# Reading the surface of an AsnC family regulator, substitution by substitution

A site that mixes oily side chains, charged groups and a strand's backbone poses a chemical problem: a binder must cover the first while replacing the water that satisfies the others. Here the site belongs to an AsnC family transcriptional regulator, and the binder is an 83-residue miniprotein. All structures and all shifts in binding come from computation, and none has been checked by experiment.

Target sequence, possibly a single domain: MLDDLDRRLLDILSLNARISLKELAGAVGLSSPSTADRLRRLEDRGVITGFTVGVVPAALGYVLQAIVRVRPMPGMLHIVEKLIQDTPEIVECDKVTGDDCFIAKLLVRNMEQLDTILDRVAERAQTNTSIVKSTPVKRRLPPLDSGR

Starting binder: GSEDYSFTYKYIPTKDRKKAIKKGKKYVKERQFEKDPNGYVVLRIKSKDGKIRYILVAKSKAKIAIKFLKKQGYKVEIVETIR

The two are predicted to dock like this:
Amino acid sequence: MLDDLDRRLLDILSLNARISLKELAGAVGLSSPSTADRLRRLEDRGVITGFTVGVVPAALGYVLQAIVRVRPMPGMLHIVEKLIQDTPEIVECDKVTGDDCFIAKLLVRNMEQLDTILDRVAERAQTNTSIVKSTPVKRRLPPLDSGR
Amino acid sequence: GSEDYSFTYKYIPTKDRKKAIKKGKKYVKERQFEKDPNGYVVLRIKSKDGKIRYILVAKSKAKIAIKFLKKQGYKVEIVETIR
């Protein structure tokens, strides 16, 4: 169970993960060693999954986004799932309940790359592709406090 | 709201024009694509490398889809209008 101090640490880190240990400790009223111990425990428990860098995909040439609904043909679910897992341009994918549908987000450099991926998937699945106009909300954490 | 550049398309996995039209009509009849009271079009799209593909698009979005695909360097032909 997370206590209020853990939630404050996570909240601060979600806004500035490059904060120094000393500054973070000061913000939560702990010593640097005690703060480091808490962070280590949050990582060991799997609450903190890691630290990464955010990158603007367009800077790397990924200027086209698509949301693809993938409905495997009967008997093809596991084959399609593996194909999705093995396609690095698919940066997010959820399997939703009901009709055994995958909802995938693709970041690609151009329409030809998208079509090539869809060619492979379409051998074993129906696809509906929406070209993304904009992303009003980028992926972010849900509220970190309790009682919301 | 307003979807000036937003559209959805269904990939029709065949290179045969007649099969693409038949599959597009089947997808519409079986409600395998979004609902549009104005009907649908089947587009033949040709990429810069010459590969031909067929897609199903709502008729109300056909103009936007064609404009987008042409901007991407595709040649686009309407090969069927459905309902």

At the outset, the binder's first strand pairs with target residues T127 to I131, while its second helix and third strand meet the target helix carrying M111, D115 and D119. Each mutant is made from, and compared with, the best design so far, called the incumbent. All substitutions are in the binder.

## 1. What does K48P do in a binder loop?

Prediction: The mutant binds better. The lysine only grazes target E112, whereas proline packs against it. Binder D49 and Y74 also gain contact with E112, and Q72 hydrogen-bonds to the backbone of target M111. Proline's rigid ring may hold the loop in a shape that suits this helix. K48P is carried forward.

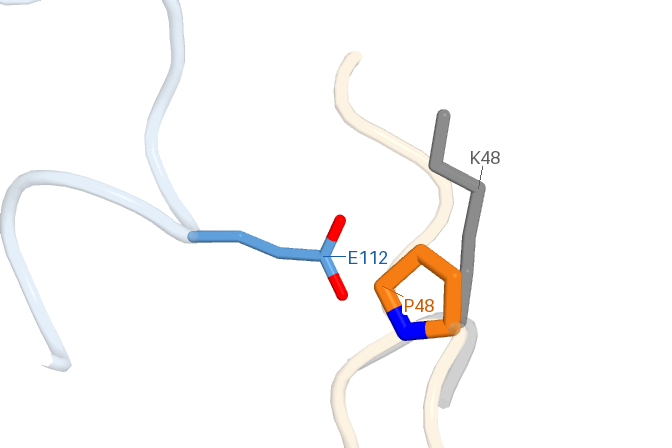
K48P beside target E112, with the old side chain gray, the new one orange and the target's residues blue. The close-ups each come from a single predicted structure, whose polar contacts are dashed; the text counts only contacts that most of the models share.

## 2. How do Y9F and Y11R fare together in the first strand?

Prediction: Binding improves, and both substitutions join the incumbent. F9 retains the tyrosine's packing on target M111, L118 and T129 and its backbone bond to T129, though not its contact with I131. R11 gives up the tyrosine's packing on the target helix and backbone bond to T127, but forms salt bridges with D115 and D119 and bonds to the D115 backbone.

Phenylalanine plausibly suits the oily patch and arginine the acidic one, but their contributions cannot be separated.

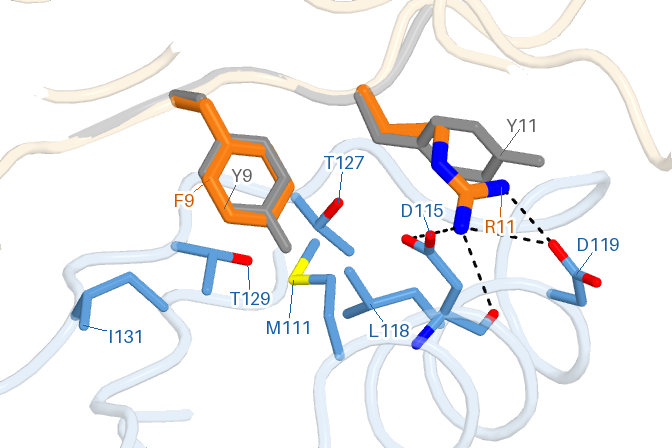
Y9F and Y11R with target M111, D115, L118, D119, T127, T129 and I131.

## 3. What follows from I45P and R53Q, in the second and third strands?

Prediction: This mutant binds worse and is set aside. R53 forms salt bridges with target D115 and D119, while glutamine only brushes D115. P45 loses the isoleucine's faint contact with D115, and binder Y74 loses hydrogen bonds to M111 and D115. The missing charge could be responsible, as could proline, which lacks the backbone NH used in strand pairing.

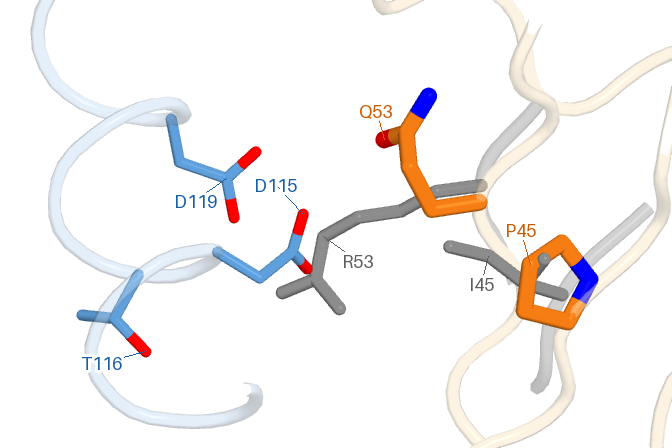
I45P and R53Q near target D115, T116 and D119.

## 4. What does Y27A do in the first helix?

Prediction: Binding stays about the same, so the incumbent stands. The tyrosine hardly reaches target Q126, and alanine has no steady contact. Binder K10 stops packing on Q126 and Q32 loses its bond to target R71, which suggests that these peripheral contacts contribute little.

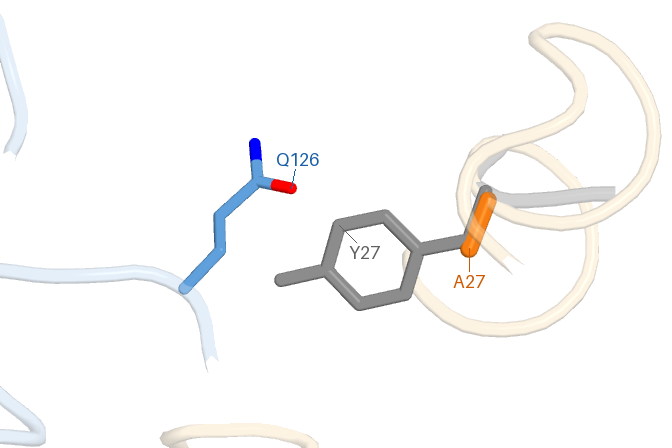
Y27A near target Q126.

## 5. What comes of F7L with K10R, in and just before the first strand?

Prediction: The pair binds worse and is not kept. Like phenylalanine, L7 packs on target I131 and bonds to its backbone. R10 still packs on target N128, but loses the lysine's hydrogen bonds to Q126 and N128 and lies close to positively charged R71. Repulsion is a plausible cause, though this mutant alone cannot assign the blame.

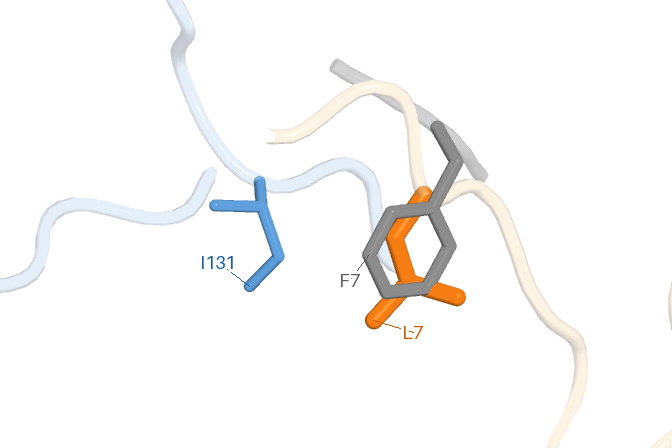
F7L, one substitution of the pair, beside target I131.

## 6. Does S2N matter, near the N-terminus?

Prediction: There is no clear change in binding, and S2 stays. Neither serine nor asparagine makes steady contact with the target. Binder D4 slips off target K133 at no apparent cost.

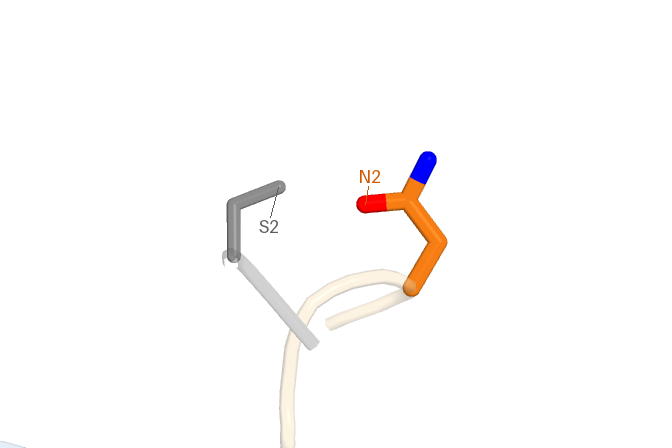
S2N, with the old binder laid onto the new pose and no target residue near enough to draw.

## 7. How does F7N affect the loop leading into the first strand?

Prediction: With asparagine here, the design binds worse. Phenylalanine packs on target I131 and pairs with its backbone, whereas N7 only skims T129, S130 and I131. A small polar amide is probably a poor cover for isoleucine, and the backbone pairing goes along with the packing. The incumbent keeps F7.

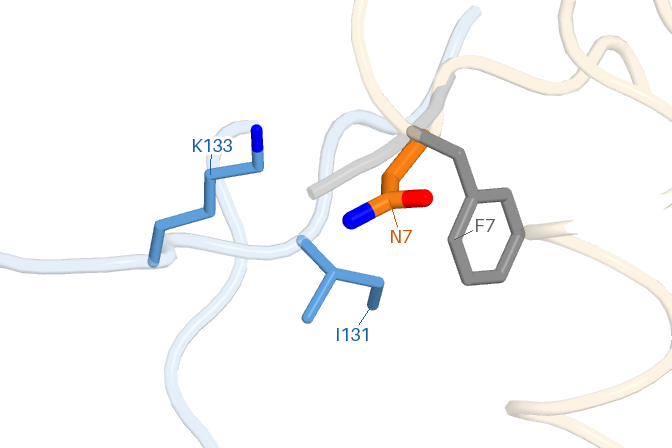
F7N with target I131 and K133.

## 8. What does P13E do just after the first strand?

Prediction: The mutant binds about as well as the incumbent and is not adopted. Glutamate packs on target A122, as proline does. This contact seems to need neither a ring nor a neutral side chain.

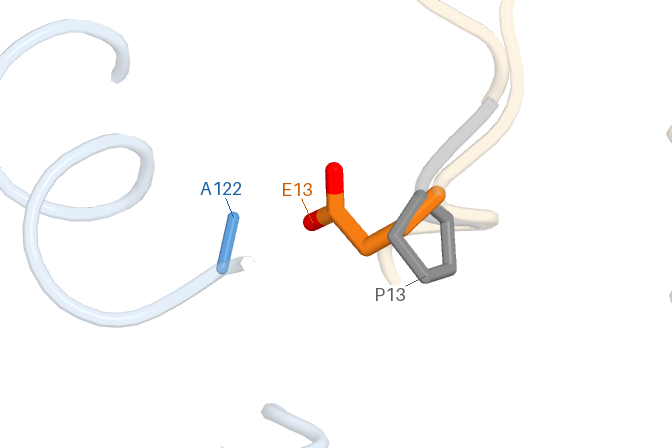
P13E beside target A122.

## 9. What is the effect of Q32L, in a loop?

Prediction: Binding is essentially unchanged. Glutamine hydrogen-bonds to target R71; leucine cannot, and sits loosely by R71, Q126 and N128. The bond may be worth little because water can satisfy the same groups. Q32 remains.

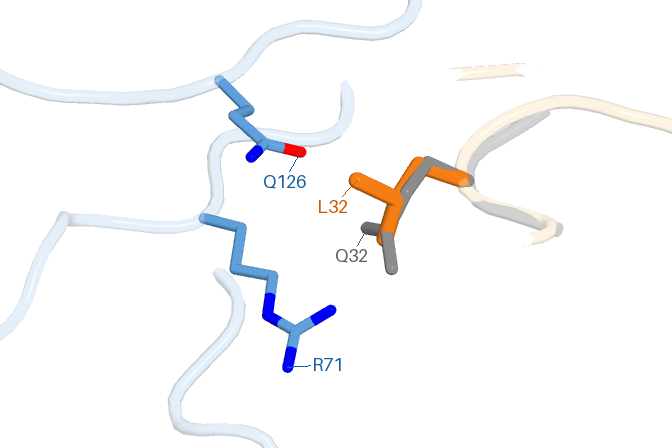
Q32L near target R71 and Q126.

## 10. How does the binder respond to F7T?

Prediction: It binds worse, and the incumbent is retained. Threonine preserves the backbone hydrogen bond with target I131 but loses the phenylalanine's packing on it. Together with F7N, this suggests that backbone pairing is not enough, and that position 7 needs a sizeable nonpolar side chain.

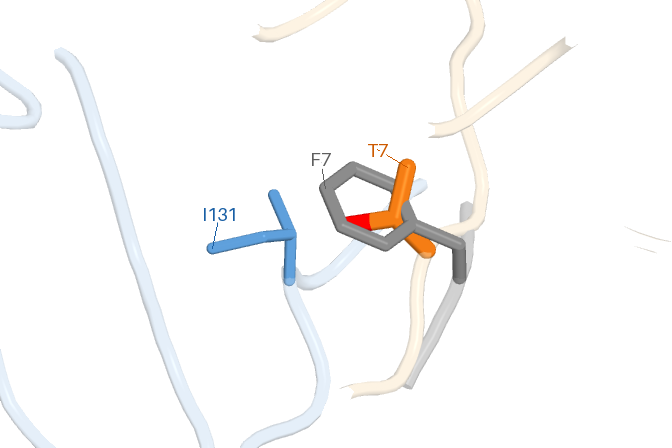
F7T beside target I131.

## 11. What does F9I do within the first strand?

Prediction: Binding is worse with isoleucine, so F9 stays. The backbone bond to target T129 survives, but the ring's packing on M111, L118 and T129 disappears. Binder R11 gains a backbone bond with T127, while F7 loses its own with I131. Isoleucine is hydrophobic and favors strands, yet it appears too short to fill the space that tyrosine and phenylalanine both reach.

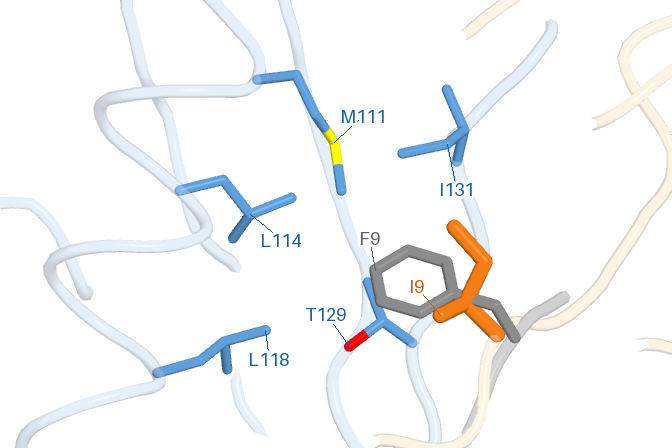
F9I among target M111, L114, L118, T129 and I131.

## 12. What happens with Y5W in the N-terminal loop?

Prediction: The mutant binds much like the incumbent, which stays. Tyrosine grazes target I131 and tryptophan grazes K133, while binder D4 loses its packing on K133. The larger ring apparently finds no surface to settle on.

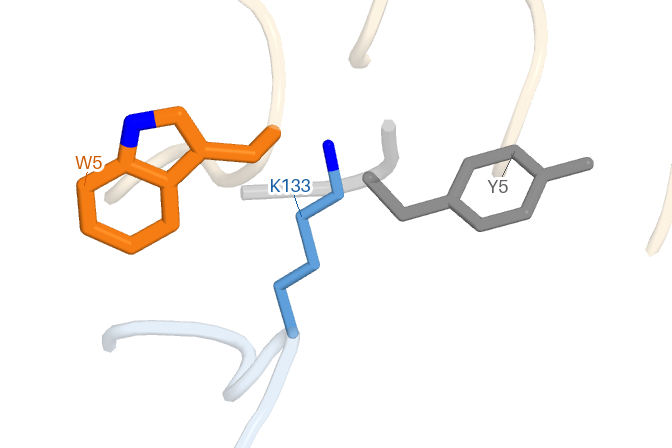
Y5W near target K133, with the old binder laid onto the new pose.

## 13. And with Y5V at the same position?

Prediction: Binding holds roughly level, and Y5 is kept. Valine trades the tyrosine's glancing contact with target I131 for an equally slight one with K133. Since large and small side chains fare alike, position 5 probably lies outside the working interface.

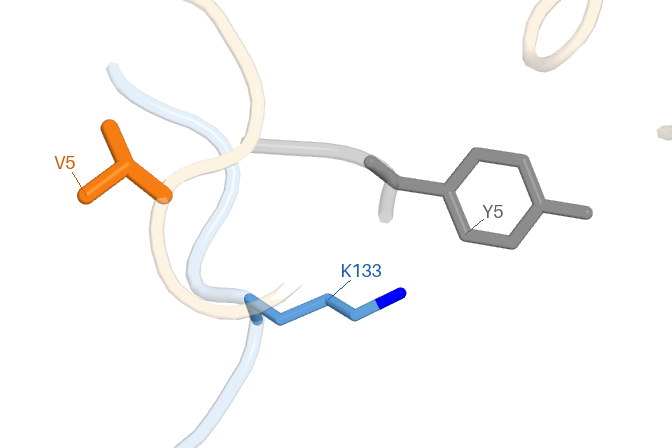
Y5V near target K133, with the old binder laid onto the new pose.

## 14. What does Q32K change?

Prediction: No appreciable difference in binding emerges, and the incumbent continues. The glutamine's bond to target R71 gives way to a hydrogen bond from the K32 backbone to N128. A positive charge is tolerated here, perhaps because the loop lets lysine point away from R71.

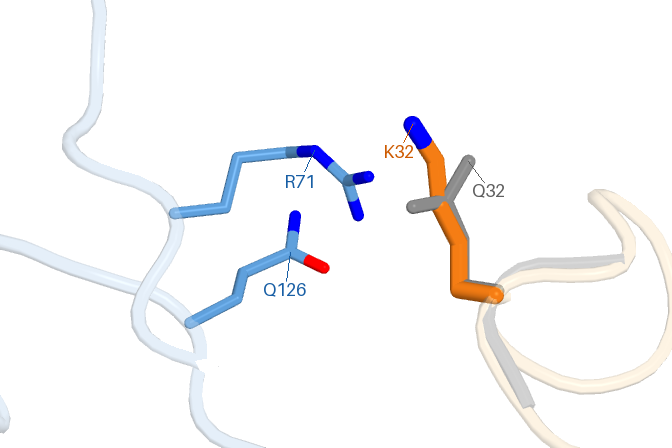
Q32K near target R71 and Q126.

## 15. What does R53E do in the third strand?

Prediction: The mutant binds far worse and is discarded. In place of arginine's salt bridges, glutamate brings a negative charge close to target D115 and D119. Binder K51 picks up a salt bridge with D119, but R11 loses its bond to the D115 backbone and P13 leaves A122. Lost attraction and added repulsion probably both contribute.

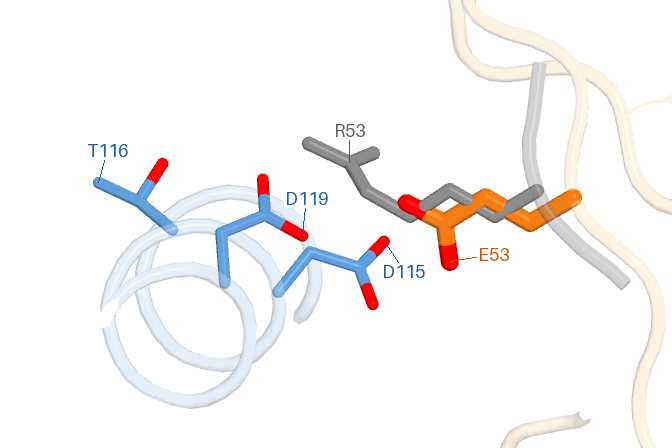
R53E facing target D115, T116 and D119.

## 16. How does F7L fare by itself?

Prediction: It binds about the same, so F7 remains. Leucine maintains the packing and backbone bond with target I131 and also reaches M111, which binder F68 stops packing against. Nonpolar bulk seems sufficient without an aromatic ring. This points to K10R, alone or in combination, as the likely liability in mutant 5.

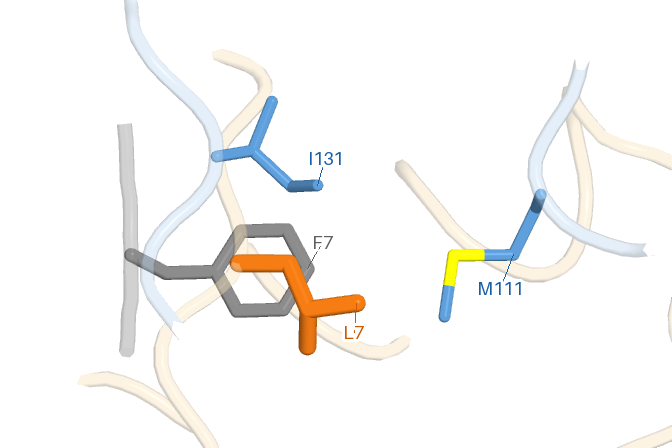
F7L with target M111 and I131.

## 17. How does R53Q fare by itself?

Prediction: Binding is far worse, and the incumbent keeps R53. Glutamine packs on target M111 and D115 but cannot replace the salt bridges with D115 and D119. Binder K10 also loses side-chain contacts with Q126 and N128. Because glutamine is neutral, removing the positive charge appears costly even without repulsion. The contacts do not explain why the loss is milder alongside I45P in mutant 3.

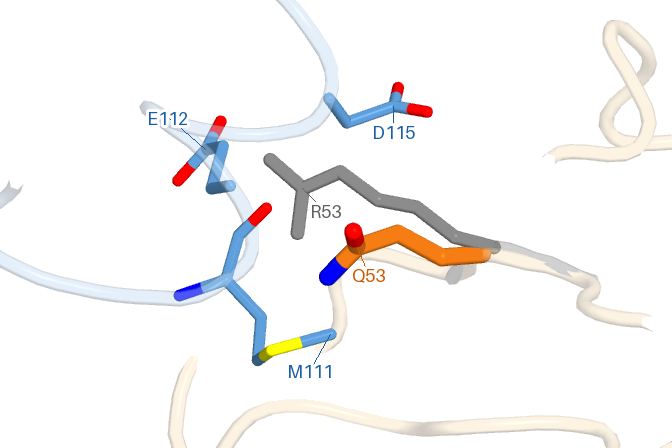
R53Q with target M111, E112 and D115, the old binder laid onto the new pose.

## 18. What do the loop substitutions P13Y and Q32Y do together?

Prediction: Binding is about even with the incumbent's, and neither is adopted. Where proline packs only on target A122, Y13 also packs on L118 and T127, and hydrogen-bonds to T127 and the L118 backbone. Y32 packs on R71 instead of bonding to it, and its backbone bonds to N128. The contacts leave it unclear why this broader interface brings no gain.

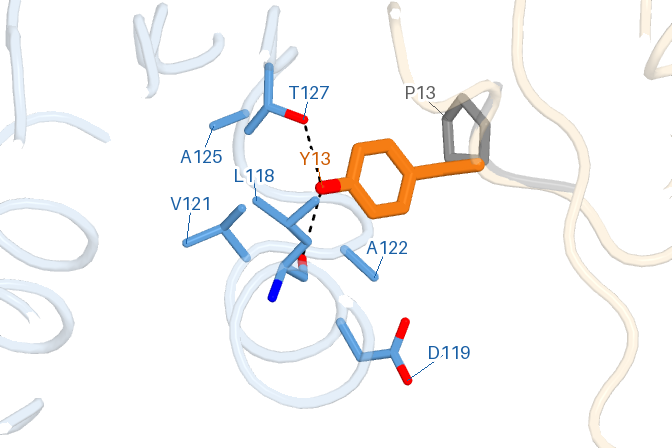
P13Y, one substitution of the pair, with target L118, D119, A122 and T127.

## 19. What results from F7W with R53L?

Prediction: This combination binds far worse and is dropped. W7 retains the phenylalanine's packing and backbone bond with target I131. L53 packs on M111 and D115, but the arginine's salt bridges are gone. The other mutants at position 53 make the lost charge the likelier cause, although tryptophan is never tried alone.

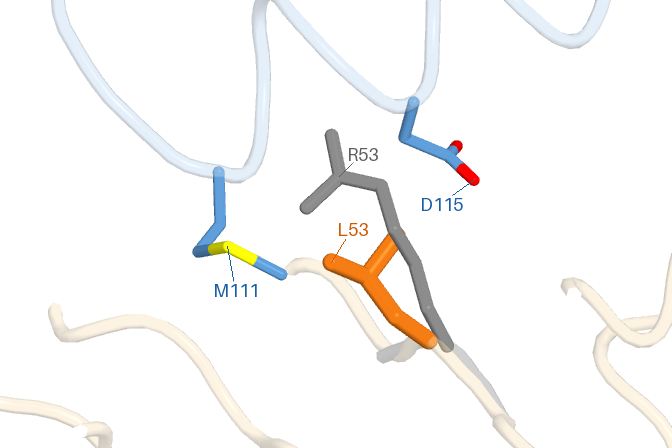
R53L with target M111 and D115, the old binder laid onto the new pose.

## What does this target want from a binder?

The best design is mutant 2, which carries K48P, Y9F and Y11R. It is predicted to bind better than the starting binder, through a confidently modelled interface.

Final sequence: GSEDYSFTFKRIPTKDRKKAIKKGKKYVKERQFEKDPNGYVVLRIKSPDGKIRYILVAKSKAKIAIKFLKKQGYKVEIVETIR

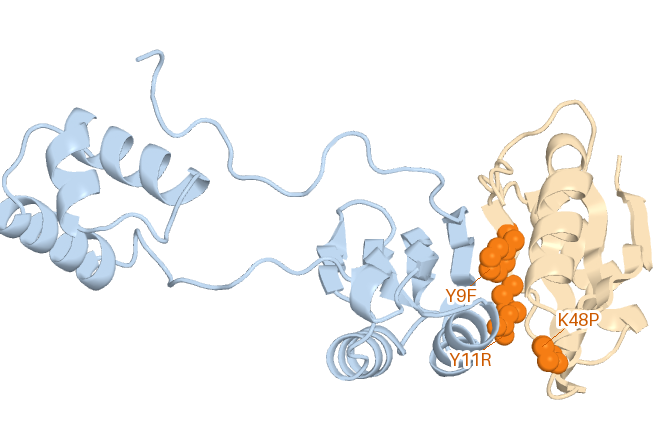
The final complex, with the target pale blue, the binder pale orange and side chains that differ from the start as orange spheres.

The predictions favor positive charge facing the target's acidic D115 and D119. Arginine at binder position 53 is the clearest case, since every mutant replacing it loses ground. R11 reaches the same residues, though it improves the design only as tested with Y9F.

They also favor a strand paired with the target's backbone and backed by nonpolar bulk: phenylalanine or leucine at position 7 against I131, and an aromatic ring at position 9 against M111, L118 and T129. Proline suits position 48 beside E112. Binder F68, L69, Q72 and Y74 surround M111, but no substitution tests them.

The changes to avoid, on these predictions, are neutral or acidic residues at position 53, small polar ones at 7, isoleucine at 9 and probably arginine at 10, near target R71. Positions 2, 5, 13, 27 and 32 accept the substitutions tried, and added contacts at 13 and 32 bring no predicted benefit.